# A minibinder against a DUF2023 protein

The target was a DUF2023 domain-containing protein from *Porphyromonas*, and the sequence used may represent just one domain of it. Its binding site was mostly helical, with hydrophobic side chains lying among charged and polar ones.

Target sequence: MGVLSHLTYEYHKKLRSLALYTFHSSLKGEVENWLCSRHIEYILQEVTPVKYNVFFGDGPCLDVIRHIGDDKPLAEYTPEEDFMLGIMLGYDRLEQCRRYQKRVDLSREIETH

Starting binder, 91 residues: MSKEEALIIIALLAILAIERFANPDKTDFNEVDKLIEELLKSEDKDLKEIGKETQEFFQKLEKQGKSLSSSEIIKIILEFYFDLLRKYFSS

The two are predicted to dock like this:
Amino acid sequence: MGVLSHLTYEYHKKLRSLALYTFHSSLKGEVENWLCSRHIEYILQEVTPVKYNVFFGDGPCLDVIRHIGDDKPLAEYTPEEDFMLGIMLGYDRLEQCRRYQKRVDLSREIETH
Amino acid sequence: MSKEEALIIIALLAILAIERFANPDKTDFNEVDKLIEELLKSEDKDLKEIGKETQEFFQKLEKQGKSLSSSEIIKIILEFYFDLLRKYFSS
Repeated sequence: MGVLSHLTYEYHKKLRSLALYTFHSSLKGEVENWLCSRHIEYILQEVTPVKYNVFFGDGPCLDVIRHIGDDKPLAEYTPEEDFMLGIMLGYDRLEQCRRYQKRVDLSREIETH
Repeated sequence: MSKEEALIIIALLAILAIERFANPDKTDFNEVDKLIEELLKSEDKDLKEIGKETQEFFQKLEKQGKSLSSSEIIKIILEFYFDLLRKYFSS
């Protein structure tokens, strides 16, 4: 709950437009109540029976997640989808560019085998 | 302008376009115009072309977007963004 509280603080202070929080399924009710009571829109994603992701933040950012697929595992995101996600999450922009290029280069190597 | 700066600008343009065209209450279009202008000023031929394509796309979306749902607008913007990245940065 400390991580959720910190991410919520950052969102309310407009330091981030989108947050991603990964948690044990036993906290599902608490996480949903936390966000609902604060009137924060969110998308809940079951990763495994015991592990959930929640995306929360601005409506346009959540709409991007819905377009990509709110049930799509993050590991299945294309380099372009992953790059957009990293930028929305407020990760280091230069590092996201390097990550994008690495994933594009790796995809090319796999296809040429 | 560096390749990394261009990638960041294109991602920001996509996000700002979604905020403007799918959520009309909030977006300052001056920032979008400035980012497009940065691309158009580039000495890199491909970056200039990206700026022109983006400008034309936004003009079209401004006219056509009024008859589209927010979901349809977001789809069109993301498809444009993904195609643009693949065309200029992933091949």

The binder met this site with helices 1 and 4. Each candidate carried one or more binder substitutions and was compared with the best design so far, initially the starting sequence. All structures and binding effects described here were computed predictions, never measurements.

## Along helices 1 and 4

The first candidate, I18W, replaced a helix 1 isoleucine that rested against target P60. It was predicted to weaken binding. The tryptophan touched P60 and D63, hydrogen-bonding to D63 and to the P60 backbone, so the contacts did not explain the loss.

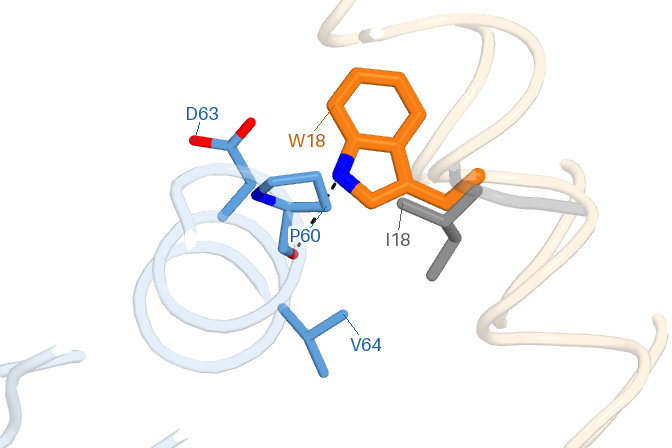
I18W beside target P60, D63 and V64, with the old side chain gray, the new one orange and target residues blue. Only one of the repeated predictions is pictured each time, with dashes for its possible hydrogen bonds; a bond that most other predictions lack is treated as absent in the text.

L7Y/I18M/L85V changed both helices. In helix 1, L7 had lain against target F83, C97 and Y100, and I18 against P60; in helix 4, L85 had met E80. The modelled interface deteriorated sharply. The binder could not be placed reliably, and no single substitution could be blamed.

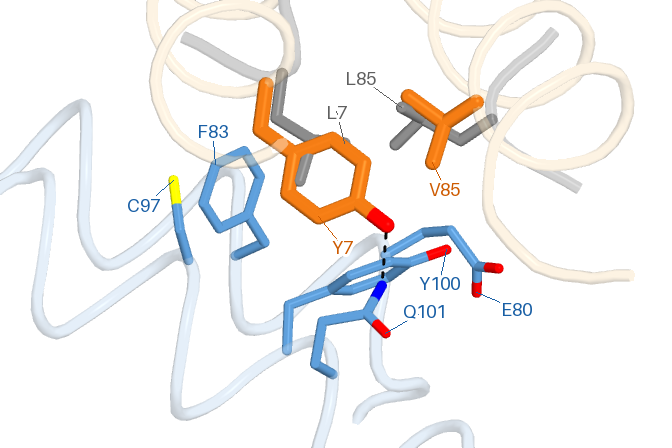
L7Y and L85V with target E80, F83, C97, Y100 and Q101.

E4I/N23F/R86K altered E4, which touched target L94 and C97; N23, a loop residue with no lasting contact; and R86, which formed a salt bridge with target E80. The combination was expected to hurt. I4 kept the same partners and F23 reached target G59, P60 and D63, but K86 touched E80 without the salt bridge. Losing that pairing may have mattered, although it was not tested alone.

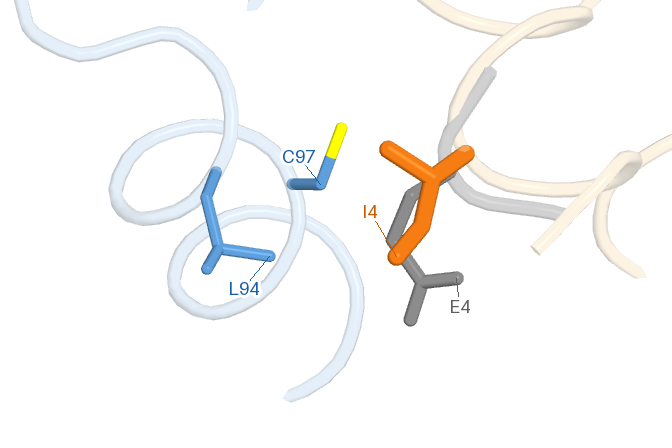
E4I with target L94 and C97.

In E4L/K75L/L85I, the replaced residues were E4, against target L94 and C97, K75, which grazed H67, and L85, against E80. A large loss was predicted. No dependable binding arrangement emerged, leaving the individual effects unknown.

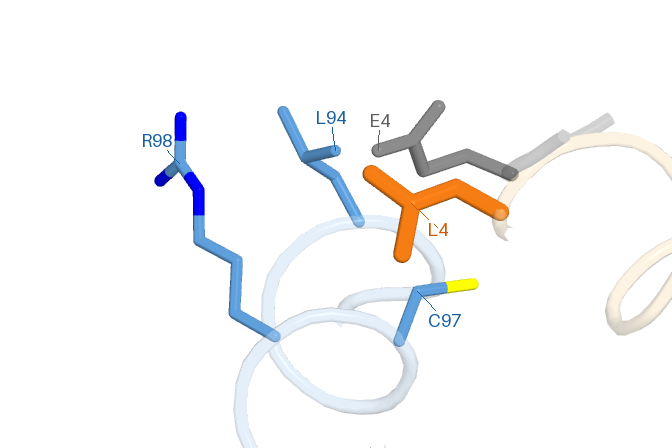
E4L with target L94, C97 and R98.

L7I exchanged the leucine lying against target F83, C97 and Y100 for its isomer. It was predicted to be severely damaging, and the binder's position became uncertain. Isoleucine is similarly hydrophobic but branches nearer the backbone, which suggested that this spot depended on side-chain shape.

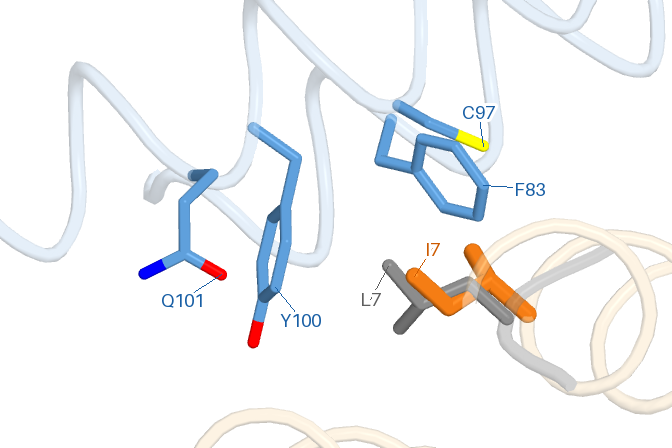
L7I with target F83, C97, Y100 and Q101.

## Near the target's acidic residues

E19Q neutralized a helix 1 glutamate that touched target P60 and sat close to the similarly charged D58. It was predicted to be tolerated. Glutamine kept the P60 contact, so relieving the repulsion apparently achieved little by itself. The starting sequence remained the best design so far.

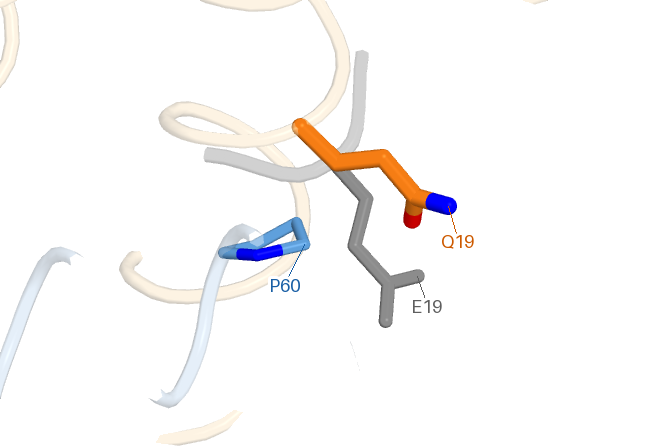
E19Q with target P60.

E19R/R86G/F89V reversed that same charge near target D58, removed the arginine paired with E80, and shrank F89, which brushed Y100, Q101 and V104. The set was predicted to weaken binding greatly, with no trustworthy placement of the binder. Glycine cannot form a salt bridge and tends to destabilize helices, but its effect could not be separated from the others.

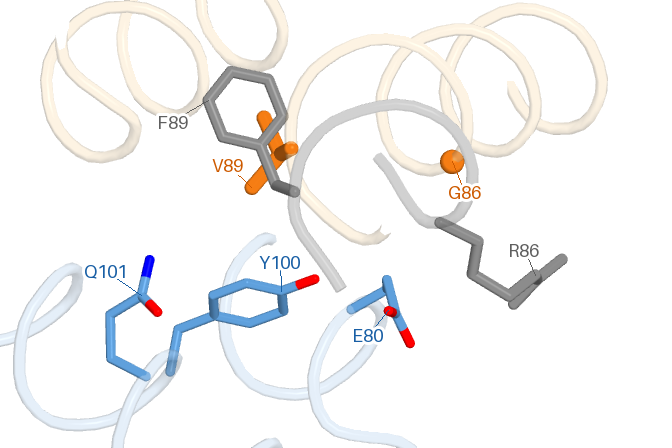
F89V and R86G with target E80, Y100 and Q101.

L85F put an aromatic ring where leucine had met target E80. Predicted binding was essentially unchanged, and the substitution was not kept. F85 also reached target F83 and M84, while binder Y81 lost touch with M84, so one contact may simply have been traded for another.

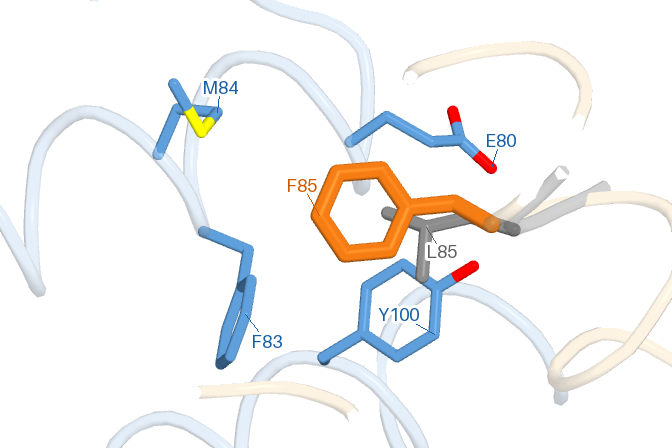
L85F with target E80, F83, M84 and Y100.

I74N made a helix 4 residue polar where it leaned on target D63. This was expected neither to help nor to hurt, and it was not retained. Asparagine hydrogen-bonded to D63, perhaps compensating for the lost packing.

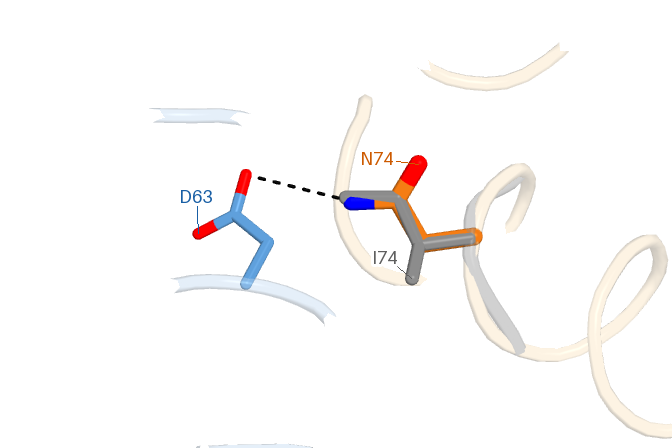
I74N with target D63.

## The middle of the interface

One helical turn along, L78Q replaced a leucine nestled against target V64 and H67. The prediction was a heavy loss. The complex could no longer be modelled with confidence, plausibly because a polar amide was costly to bury against valine.

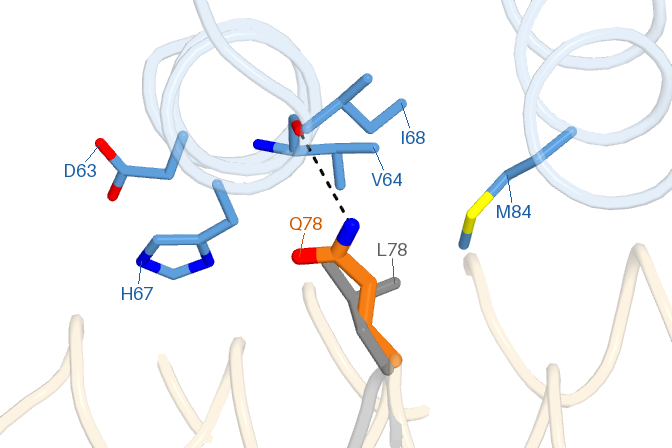
L78Q with target D63, V64, H67, I68 and M84.

L7Q/I8A/F82L changed L7, against target F83, C97 and Y100; I8, against R93 and C97; and F82, against E80 and E81. Together they were expected to hurt badly. No reliable complex resulted. All three reduced hydrophobic surface, a possible cause, though their shares were unknown.

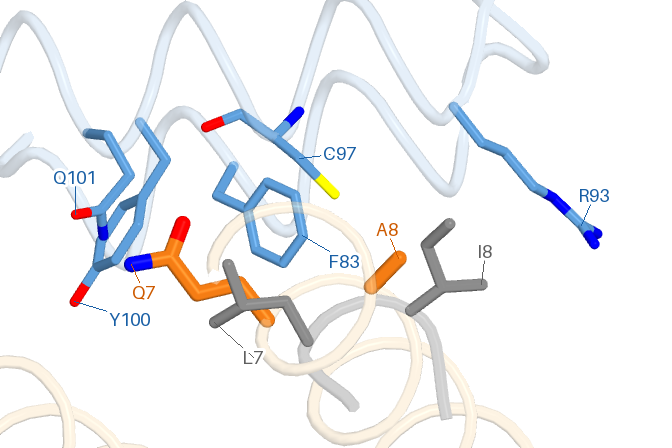
L7Q and I8A, overlaid on the earlier design's pose, with target F83, R93, C97, Y100 and Q101.

L85K placed a positive charge where leucine had touched target E80. It was predicted to be highly damaging, leaving the binder without a well-defined position. Since phenylalanine had been tolerated, this position probably needed a hydrophobic group more than a partner for the nearby acid.

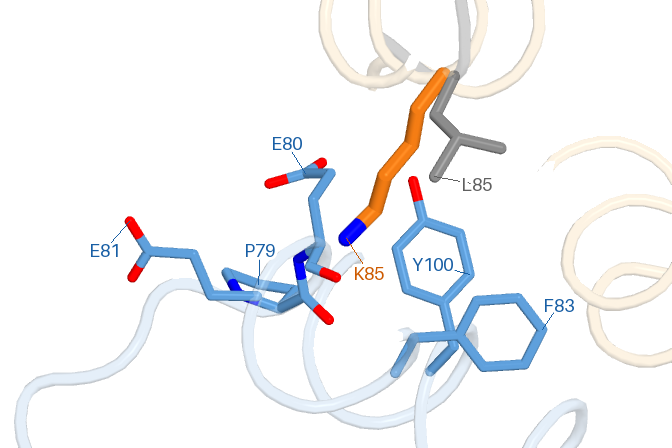
L85K, overlaid on the earlier design's pose, with target P79, E80, E81, F83 and Y100.

## Around target P60 and D63

I74V shortened the isoleucine against target D63 by one carbon. It was predicted to be advantageous. Valine touched H67 as well as D63, suggesting that a compact hydrophobic side chain let the surfaces settle together. This candidate became the best design so far.

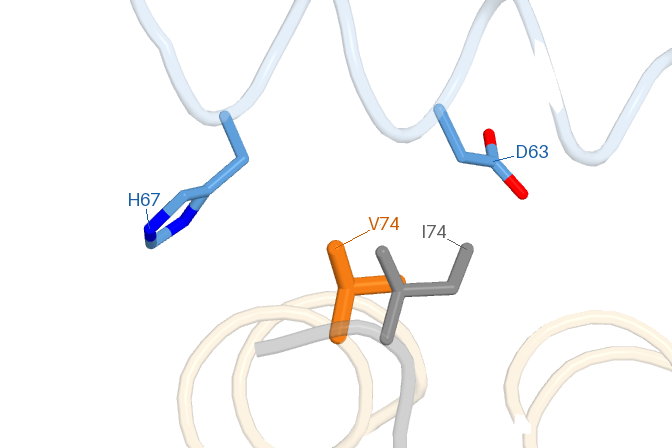
I74V with target D63 and H67.

On that background, E19Y replaced the glutamate resting on target P60. The modelled interface improved greatly, and Y19 was carried forward with V74. Tyrosine lay against target D58, P60 and C61 and hydrogen-bonded to D58. Because glutamine had made little difference, the gain probably came from the ring's packing and the hydroxyl's reach, beyond mere removal of charge.

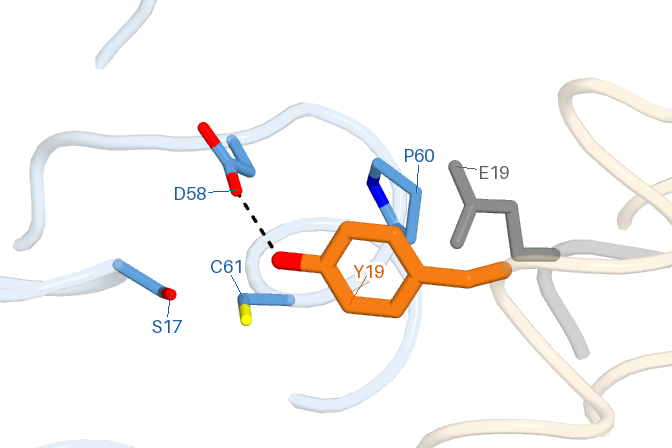
E19Y with target S17, D58, P60 and C61.

## Around target F83 and Y100

I8L moved the branch point of a helix 1 side chain that touched target R93 and C97. It was predicted to weaken binding and was dropped. Leucine kept R93 but lost C97. Elsewhere, binder L7 gained target Q101, while binder L12 lost R93 and binder V74 lost H67, hinting that the altered shape shifted the whole fit.

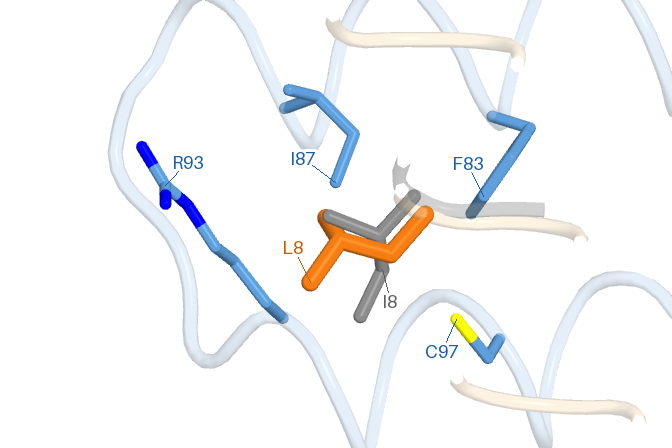
I8L with target F83, I87, R93 and C97.

A11S added a hydroxyl to a helix 1 alanine tucked against target F83 and I87. A loss was predicted, so alanine stayed. Serine retained only I87; its polar group was probably ill suited to this hydrophobic patch.

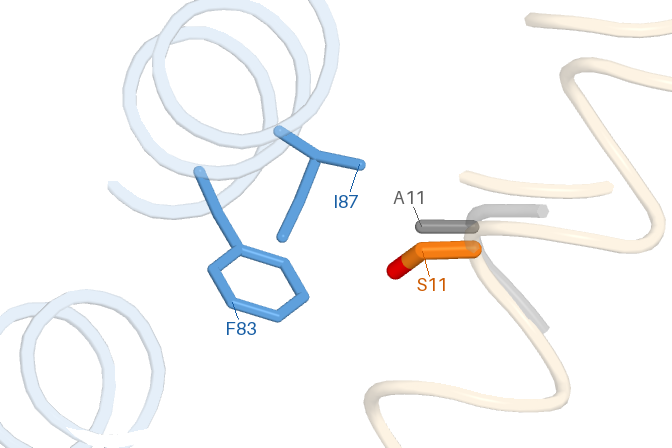
A11S with target F83 and I87.

F89L replaced the helix 4 ring that skimmed target Y100, Q101 and V104. It was predicted to be neutral and was not adopted. Leucine sat more firmly against those residues, and binder A11, A14 and F82 gained contact with target M84. However, binder Y81 lost M84 and binder S90 lost V104, so the changes may have cancelled.

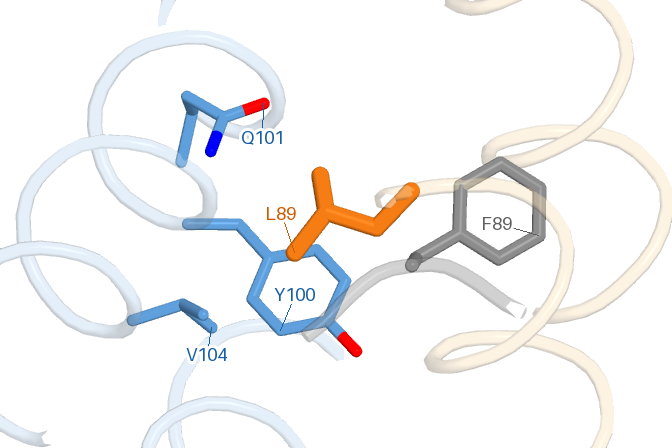
F89L with target Y100, Q101 and V104.

N30K/Y81F/F89A combined three sites. N30, in helix 2, had no persistent target contact; Y81 touched target M84 and hydrogen-bonded to the E80 backbone; and F89 lightly met Y100, Q101 and V104. The candidate was predicted to strengthen binding, and all three substitutions were kept. Neither K30 nor F81 held a steady target contact. A89 rested against Y100 and V104, with a backbone hydrogen bond to Q101. Binder L85 gained target F83 and exchanged packing against Y100 for a backbone hydrogen bond, while binder F82 reached M84. A smaller residue at 89 may have let helix 4 approach more closely, but no substitution could be credited alone.

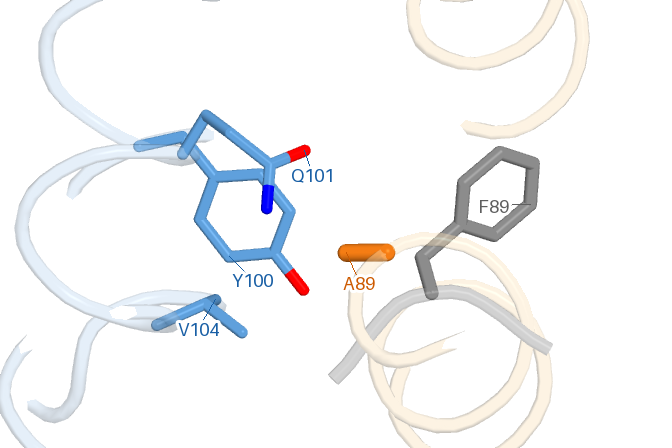
F89A with target Y100, Q101 and V104.

## What this target wants from a binder

The best design overall carried E19Y/N30K/I74V/Y81F/F89A. Its interface was modelled with confidence, and its predicted binding was far better than that of the starting design.

Final binder: MSKEEALIIIALLAILAIYRFANPDKTDFKEVDKLIEELLKSEDKDLKEIGKETQEFFQKLEKQGKSLSSSEIVKIILEFFFDLLRKYASS

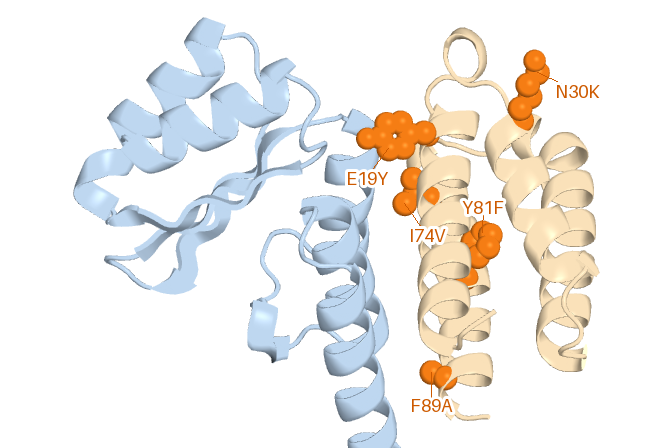
The final complex, with the target pale blue, the binder pale orange and side chains that differ from the start as orange spheres.

On binder helix 1, the predictions favored precisely shaped hydrophobic residues: leucine at 7 against target F83, C97 and Y100, isoleucine at 8 against R93 and C97, and alanine at 11 against F83. Isoleucine was preferred to tryptophan at 18. The largest predicted gain came from tyrosine at 19, which covered target P60 and C61 while hydrogen-bonding to D58.

On helix 4, they favored valine at 74, leucine at 78, and leucine or phenylalanine at 85. Binder R86 kept its salt bridge to target E80, and I15 and F82 both met target M84, although none was tested alone. Alanine at 89 was favored as part of a combination.

The predictions argued against swapping leucine and isoleucine at 7 or 8, and against polar or charged side chains at 11, 78 and 85. Extra contacts alone did not ensure a predicted gain, as tryptophan at 18 showed; close hydrophobic fit appeared to matter more.